# Reading a minibinder interface, mutant by mutant

The target is a DUF2314 domain-containing protein from Verrucomicrobiales.

Target sequence: MKHSIFAAILLAGTTGLTLAEDKVKKHPEREDVAGIDSKDPEMIAAQKKARDTLMTFVRAIQRPEANKRYLLKVKITEGGETEHVWLEPVKWNDPGLLGRLAVEPVAIKKHKKGDIIAPLPDEVSDWVILSKDGAKQGGYTTDVVEKRETESAKEK

Starting binder: SIFEALFKLLEENIEAGLEFLEELEKQSPDEDAREYLKQFRARLSEKKDEKTAREFWYWFFLYAQ

Predicted starting complex, target first:
Amino acid sequence: MKHSIFAAILLAGTTGLTLAEDKVKKHPEREDVAGIDSKDPEMIAAQKKARDTLMTFVRAIQRPEANKRYLLKVKITEGGETEHVWLEPVKWNDPGLLGRLAVEPVAIKKHKKGDIIAPLPDEVSDWVILSKDGAKQGGYTTDVVEKRETESAKEK
Amino acid sequence: SIFEALFKLLEENIEAGLEFLEELEKQSPDEDAREYLKQFRARLSEKKDEKTAREFWYWFFLYAQ
């Protein structure tokens, strides 16, 4: 009963969110469903803020907490196509970071959910730390997405 | 540290740095470290520029803070 394997699985897979693919429930780590223009000034500023504050995320993943989920959003490119995808950190130490793709890419065909990626810092477009109690750190591009969804709803 | 030496070598001579990266990958017992070094080496082989090497160093800098 006190088998920590089940606790670890529950924390990693919190609430069957992978099944949300057939529902409309939105998550901060799923920017690609919002369809925001890559030249959007608010999005560019949010990405810069995420890169400028990256040390906060890096420090946090060195001492991860079981009640928190850590995601890093990175830009990936294939033959002129560009997409921003969320990674779950697999390893953070010398010489750098490995992340596991948390979502299935839409435009990039060479990658699948679960792929291991070694991103460079200038490819980072956001980071987020989600606590089980609903608190959020980072998610600056997510804030832009949520703002635009609210603005879109008002137009109706 | 060995990564500081690697960074200096990459700045001075990317080709020598790539050889060092290959040797580090071969000798590393850690599967995740080998995967990281493999991907980094592939990036540097494709685009041999100082900026890519500097970005790699920036992770190490952030880690050290």
């Amino acid at each position: 009963m006190k088998h920590s394997i089940f606790a670890a699985i529950l924390l990693a897979g919190t609430t069957g969110l992978t099944l949300a693919e057939d529902k409309v429930k939105k998550h901060p780590e799923r920017e690609d469903v919002a369809g925001i223009d890559s030249k959007d000034p608010e999005m560019i500023a949010a990405q810069k803020k995420a890169r400028d504050t990256l040390m906060t995320f890096v420090r946090a993943i060195q001492r991860p907490e079981a009640n928190k989920r850590y995601l890093l959003k990175v830009k990936i490119t294939e033959g002129g196509e560009t997409e921003h995808v969320w990674l779950e950190p697999v390893k953070w130490n010398d010489p750098g970071l490995l992340g596991r793709l948390a979502v299935e890419p839409v435009a990039i065909k060479k990658h699948k959910k679960g792929d291991i990626i070694a991103p460079l810092p200038d490819e980072v477009s956001d980071w987020v730390i989600l606590s089980k109690d609903g608190a959020k750190q980072g998610g600056y591009t997510t804030d832009v997405v949520e703002k635009r969804e609210t603005e879109s709803a008002k137009e109706k | 540290s060995i990564f500081e030496a690697l960074f200096k070598l990459l700045e001075e001579n990317i080709e020598a740095g790539l050889e060092f990266l290959e040797e580090l990958e071969k000798q590393s017992p850690d599967e995740d470290a080998r995967e990281y070094l493999k991907q980094f080496r592939a990036r540097l082989s494709e685009k041999k520029d100082e900026k890519t090497a500097r970005e790699f160093w920036y992770w190490f800098f952030l880690y050290a803070q």

All structures here are computed, so every effect on binding is a prediction rather than a measurement.

## 1. E35->M and Y63->H

The binder's E35, in helix 3, touches the target's L98, while Y63, in helix 4, meets the target's Q62 and W92 to D94. What happens with methionine and histidine there?

Result: The mutant ranks worse, and the model cannot place it reliably. The smaller, more polar histidine may suit W92 poorly, but either mutation could be responsible.

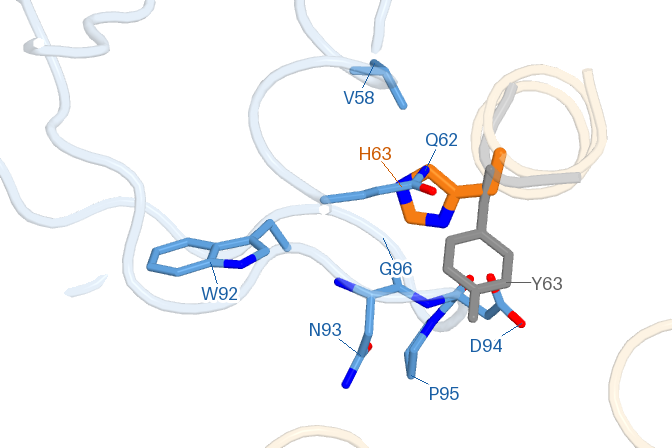
Y63->H near the target's Q62 and W92, with the old side chain gray, the new one orange and target residues blue. The close-ups each come from a single predicted structure, whose polar contacts are dashed; the text counts only contacts that most of the models share.

## 2. D32->F and Y36->S

In helix 3, D32 touches the target's K91 and L98, and Y36 covers its P95 to L98 and A118. What if one grows and the other shrinks?

Result: Binding is predicted to suffer, and no dependable pose emerges. Serine probably leaves exposed much of the surface that tyrosine covers.

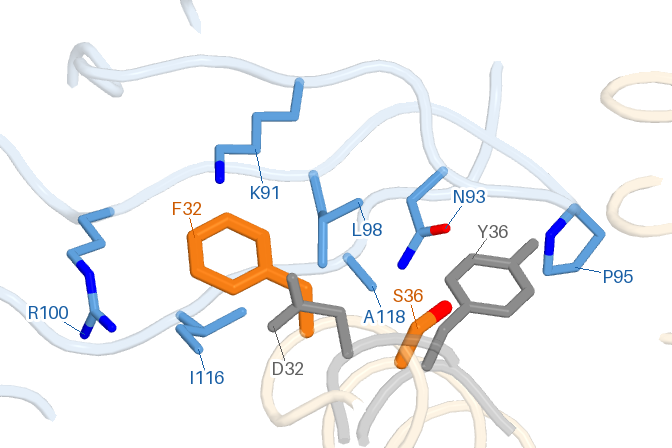
D32->F and Y36->S by the target's K91, P95 and L98.

## 3. F3->Y and E55->Q

F3, in helix 1, touches the target's D94 and P95. E55, in helix 4, lies along the target's L120 to D122, hydrogen-bonding to the backbone of D122 close to its negative side chain. How do two conservative swaps fare?

Result: This mutant ranks better and becomes the current lead. Y3 touches only P95, while Q55 preserves glutamate's contacts without the charge. Relief of repulsion is the likely benefit, though neither mutation is tested alone.

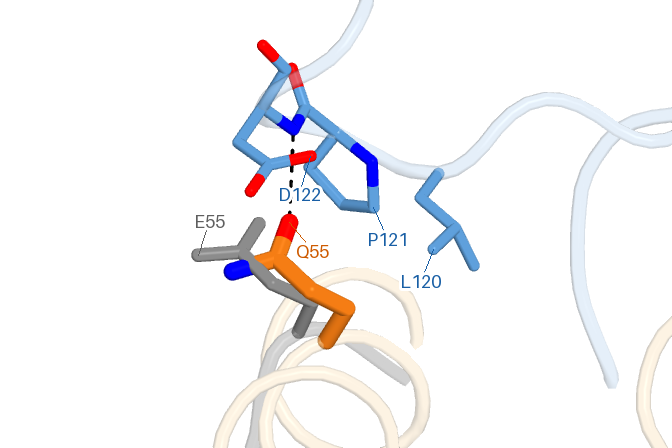
E55->Q beside the target's L120, P121 and D122.

## 4. Q39->M and Q55->Y

Q39, in helix 3, hydrogen-bonds to the target's backbone at I116 and A118, as Q55 does at D122. Can more hydrophobic residues do their work?

Result: By the model, the mutant is far less likely to bind, and its placement is uncertain. Removing both amides may strip anchors from both contacting helices.

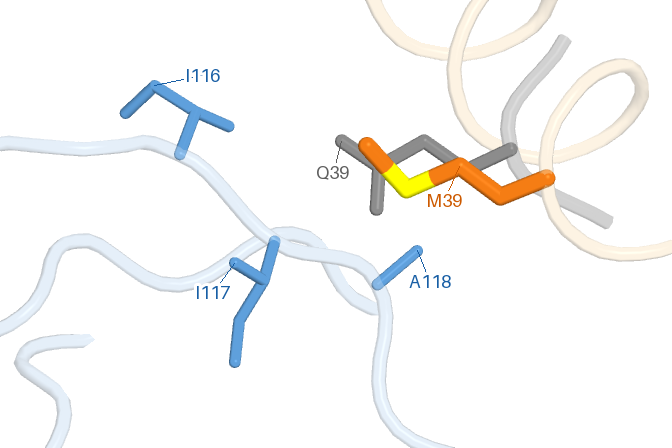
Q39->M near the target's I116, I117 and A118.

## 5. D32->L and Y63->F

D32 rests against the target's K91 and L98. In the current lead, Y63 contacts the target's V58, Q62, W92, N93 and G96, and hydrogen-bonds to the W92 backbone. What does removing their polar groups do?

Result: The pair is predicted to improve binding and is carried forward. L32 keeps the same neighbors, F63 gives up the hydrogen bond but reaches the target's I61 and L97, and Y3 regains D94. Both sites plausibly favor nonpolar contact.

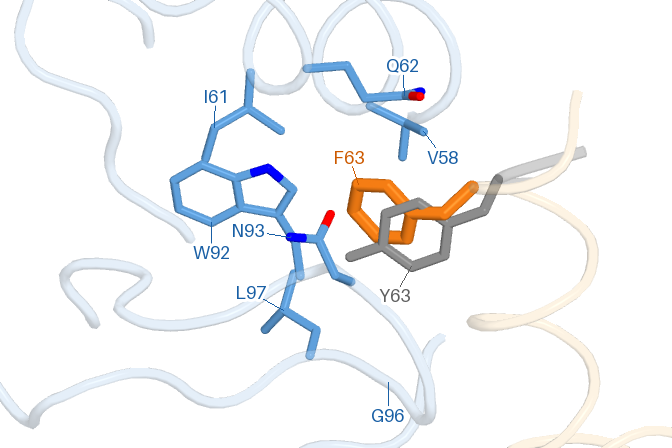
Y63->F among the target's V58, I61, W92 and L97.

## 6. Q39->L and F56->R

Q39 holds the target's backbone at I116 and A118, and F56, in helix 4, leans on the target's L120. Will leucine and arginine serve?

Result: The mutant ranks far worse, with no trustworthy arrangement of the complex. Leucine cannot make glutamine's hydrogen bonds, and arginine puts a charge beside a hydrophobic residue; both may contribute.

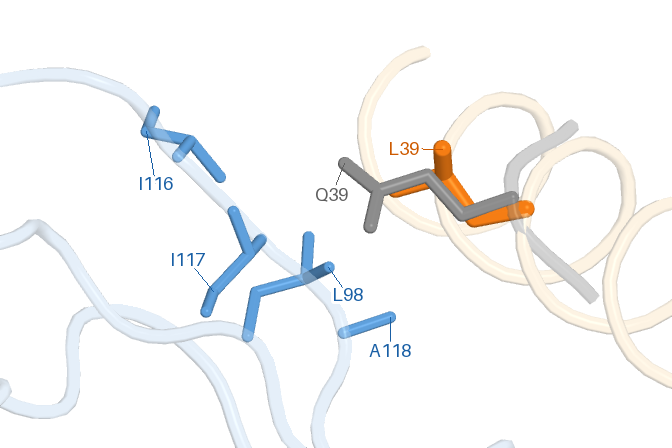
Q39->L near the target's I116 and A118.

## 7. Q39->L and Y58->K

Q39 again gives up its place by the target's I116 and A118, now together with Y58, which touches the target's P121 from helix 4. Does the partner mutation matter?

Result: This one ranks worse than the current lead. L39 touches I116 to A118 without hydrogen bonds, K58 still meets P121, and L32 loses the target's L98. Since a pose survives here, arginine probably deepened the previous loss.

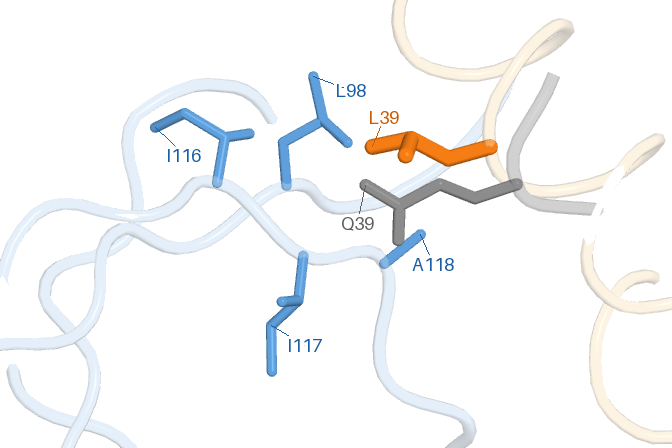
Q39->L alongside the target's I116, I117 and A118.

## 8. Y36->W and F56->W

Y36 spans the target's P95 to L98 and A118, and F56 touches its L120. What do larger rings bring?

Result: The ranking is about the same, so the current lead stays. W36 loses L97, and W56 trades L120 for a hydrogen bond to the P95 backbone. Gains and losses elsewhere may also cancel.

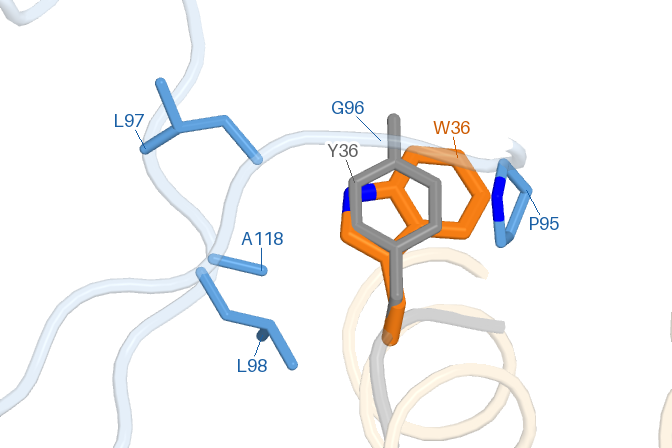
Y36->W over the target's P95 to L98 and A118.

## 9. L32->F and Y58->H

L32 meets the target's K91 and L98, and Y58 its P121. How do phenylalanine and histidine compare?

Result: The model finds this mutant less likely to bind. Both residues keep their partners, so their own contacts do not explain it. Elsewhere, F56 shifts from the target's L120 to P95, and F60 loses D94.

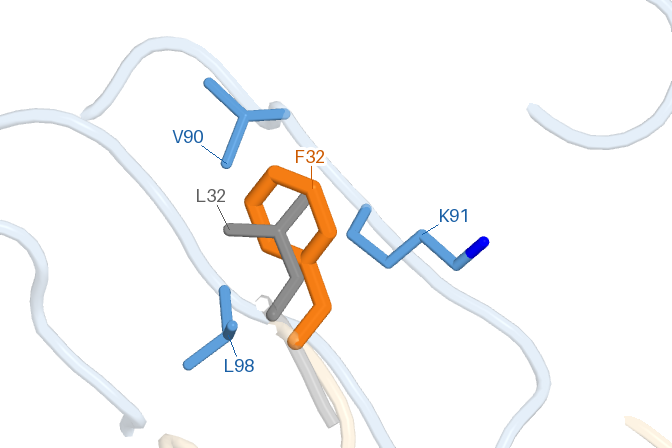
L32->F beside the target's V90, K91 and L98.

## 10. Q55->L and F56->W

Q55 lies along the target's L120 to D122 with its backbone hydrogen bond, and F56 touches L120. Is a more hydrophobic patch welcome?

Result: The mutations are predicted to impair binding. L55 loses the hydrogen bond and P121, and W56 only grazes L120. Because W56 was tolerated in mutant 8, the lost amide is the likelier cause.

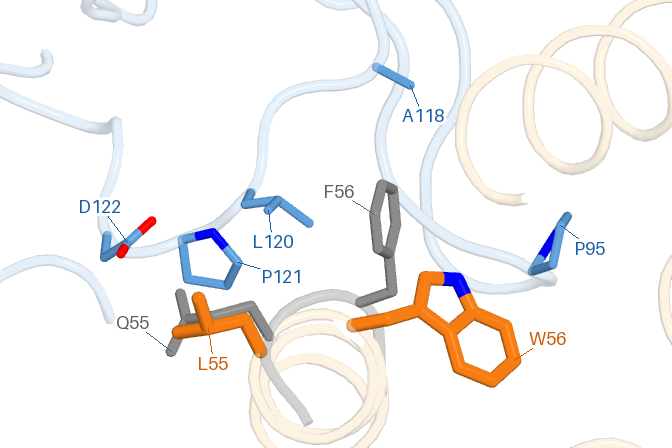
Q55->L and F56->W near the target's L120 to D122.

## 11. A33->D and L62->M

A33, in helix 3, just brushes the target's K91 and P95. L62, in helix 4, touches the target's M55 and V58. What do an acid and a longer, flexible chain offer?

Result: The mutant ranks better and takes over as the current lead. D33 forms a salt bridge with K91, and M62 adds the target's L54 and P121. Charge pairing and fuller hydrophobic contact could each help.

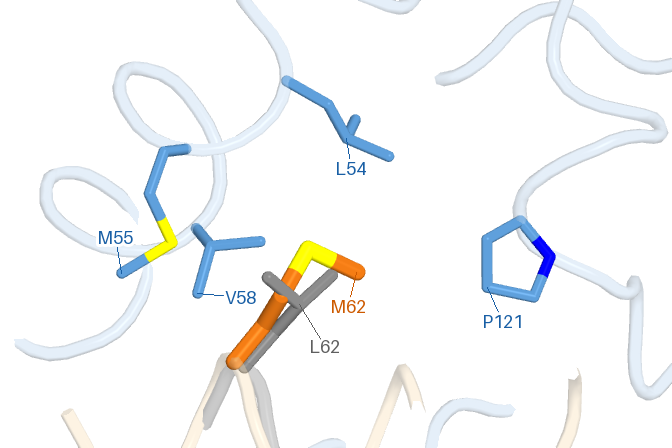
L62->M among the target's L54, M55, V58 and P121.

## 12. Y36->H and Q39->L

Y36 covers the target's P95 to L98 and A118, next to Q39 and its backbone hydrogen bonds. Can the polar and nonpolar roles be exchanged?

Result: Binding is less likely, by the model. H36 gains a hydrogen bond to the target's K91 but leaves A118, and L39 again makes only nonpolar contacts. The new bond apparently cannot offset the losses.

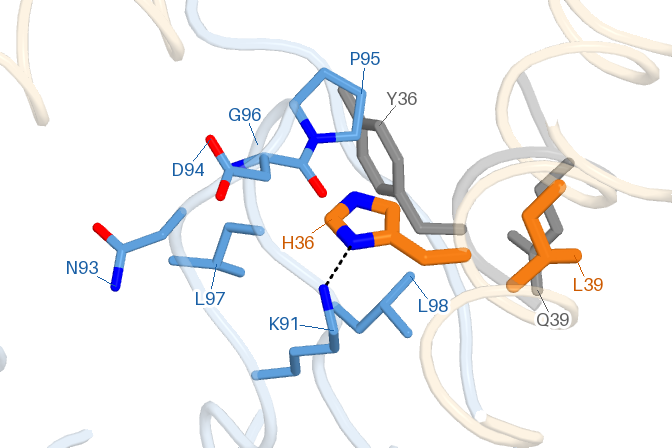
Y36->H and Q39->L with the target's K91 and P95 to L98.

## 13. L32->I and E35->Y

Both L32 and E35 touch the target's L98, and L32 also meets K91. What follows from reshaping this corner?

Result: Predicted binding is essentially unchanged, and neither mutation is kept. I32 loses L98, while Y35 retains it and adds the target's I116, including a backbone hydrogen bond. The effects may balance.

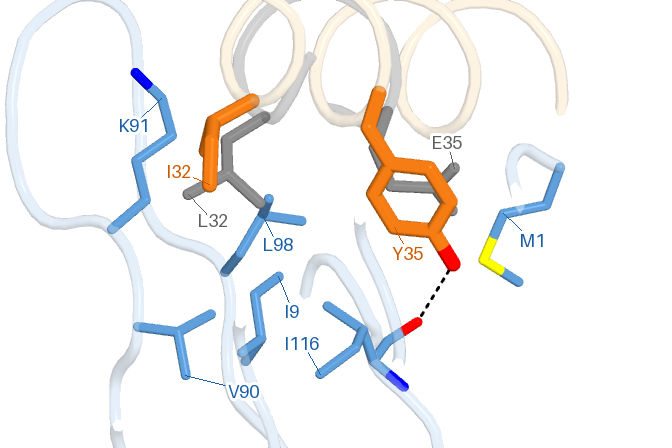
L32->I and E35->Y near the target's K91, L98 and I116.

## 14. Y36->H and Y58->L

Y36 lies across the target's P95 to L98 and A118, and Y58 against its P121. Can smaller residues replace both tyrosines?

Result: The mutant ranks worse. Both replacements keep the same neighbors, although E35 loses L98. Histidine may cover this largely nonpolar surface less well, which a tally of neighbors would miss.

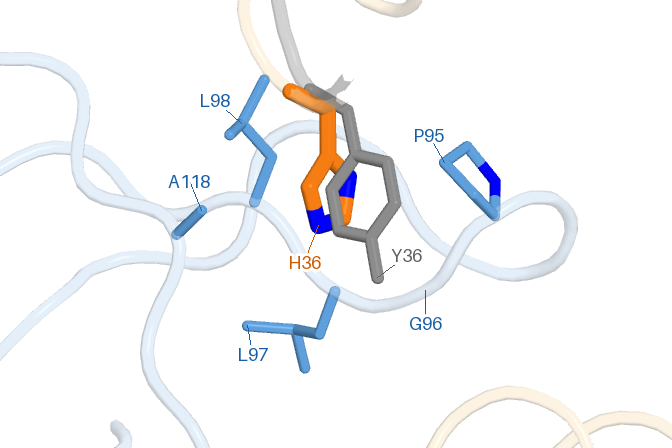
Y36->H over the target's P95 to L98 and A118.

## 15. L37->F and T52->Q

L37, in helix 3, touches the target's P95, while T52, in helix 4, has no lasting contact. What does extra reach do?

Result: It is predicted to impair binding. F37 stays on P95 and Q52 reaches the target's L120, but Y36 loses L97. The added bulk may disturb how Y36 sits.

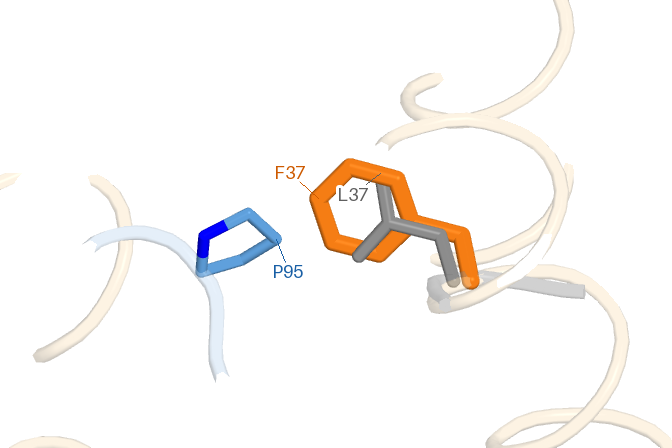
L37->F beside the target's P95.

## 16. K26->E and A42->E

Neither K26, in helix 2, nor A42, in helix 3, consistently touches the target. Does added negative charge register?

Result: The ranking hardly moves, and the current lead stands. Neither glutamate engages the target, which probably explains the indifference.

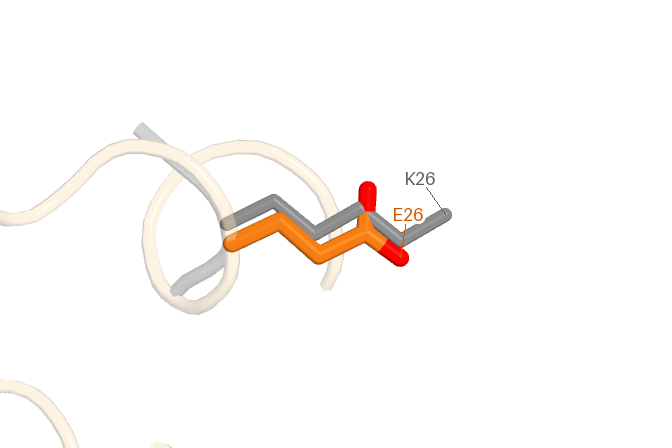
K26->E, with no target residue close enough to draw.

## 17. E35->Q and R43->K

E35 touches the target's L98. R43, also in helix 3, rests on the target's L120 and forms a salt bridge with E123. Are close chemical relatives interchangeable here?

Result: This mutant is less likely to bind, by the model. Q35 moves to the target's I116, while K43 keeps both contacts and hydrogen-bonds to the A118 backbone. F56 loses L120 and Q65 loses the target's M55, but the contacts give no clear cause.

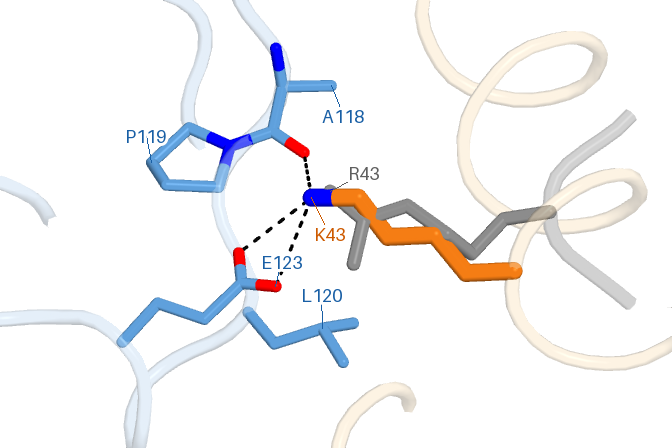
R43->K near the target's A118, L120 and E123.

## 18. E4->D and K48->Q

E4, in helix 1, and K48, in a loop, make no steady contact with the target. What comes of shortening one and neutralizing the other?

Result: Predicted binding stays about level, so both are left behind. As with their predecessors, neither new residue finds a partner.

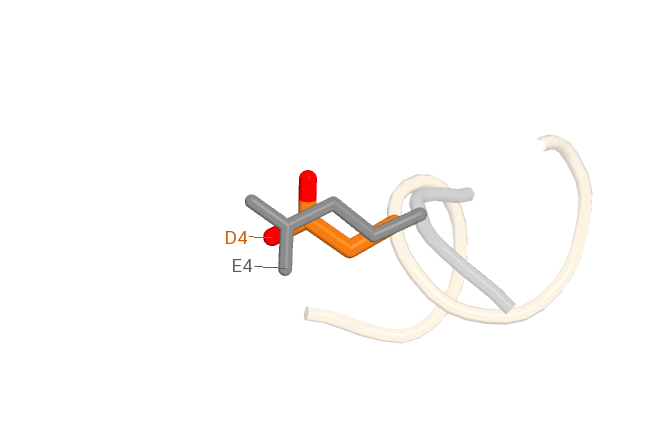
E4->D, with no target residue near enough to show.

## 19. P29->E and Y58->L

P29 sits in a loop without a regular target contact, and Y58 touches the target's P121. How do glutamate and leucine fare?

Result: The mutant ranks about even with the current lead and is not adopted. E29 stays unengaged and L58 keeps P121. Leucine seems adequate here, which points to Y36->H as the trouble in mutant 14.

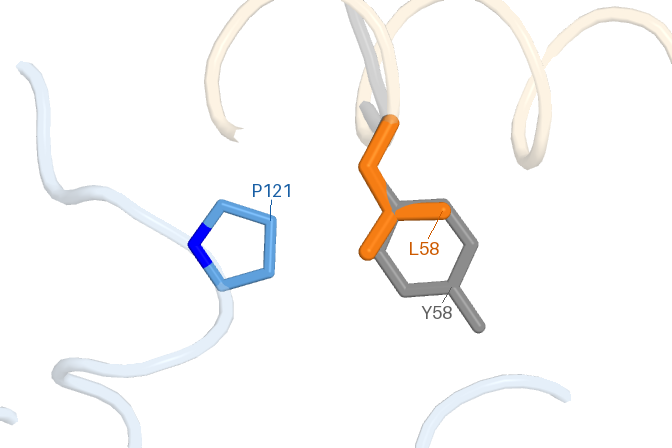
Y58->L against the target's P121.

## What this target wants

The best design is mutant 11, carrying F3->Y, D32->L, A33->D, E55->Q, L62->M and Y63->F. It ranks far better than the start, with a confidently modeled interface.

Final binder: SIYEALFKLLEENIEAGLEFLEELEKQSPDELDREYLKQFRARLSEKKDEKTARQFWYWFFMFAQ

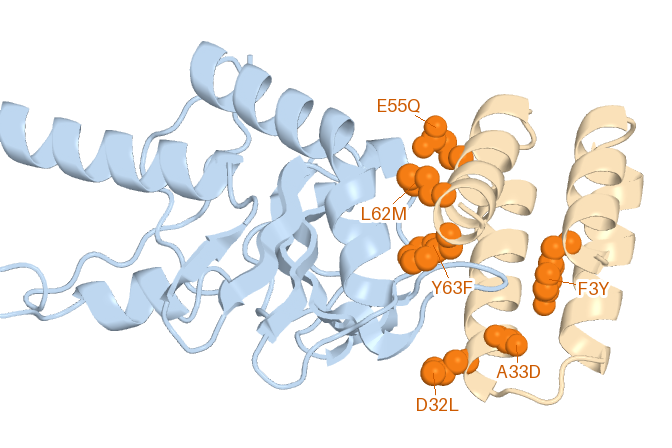
The final complex, with the target pale blue, the binder pale orange and the mutated side chains as orange spheres.

Binder helices 3 and 4 carry the interface. In helix 4, the predictions favor a hydrophobic cluster, with M62 and F63 around the target's V58. They flank the same face as W59, which is never mutated and contacts the target's L54, L97 and L120 while hydrogen-bonding to the P119 backbone. In helix 3, they favor leucine at 32 and a large aromatic at 36, both against the target's L98.

The favored polar residues have specific partners: Q39 and Q55 bond to the target's backbone, D33 pairs with its K91, and R43 with its E123.

The predictions argue against an acid at 55 beside the target's D122, hydrophobic replacements for either glutamine, serine or histidine at 36, and arginine at 56. Mutations away from the interface show little effect. Because every mutant changes two residues, these preferences for individual positions remain inferences.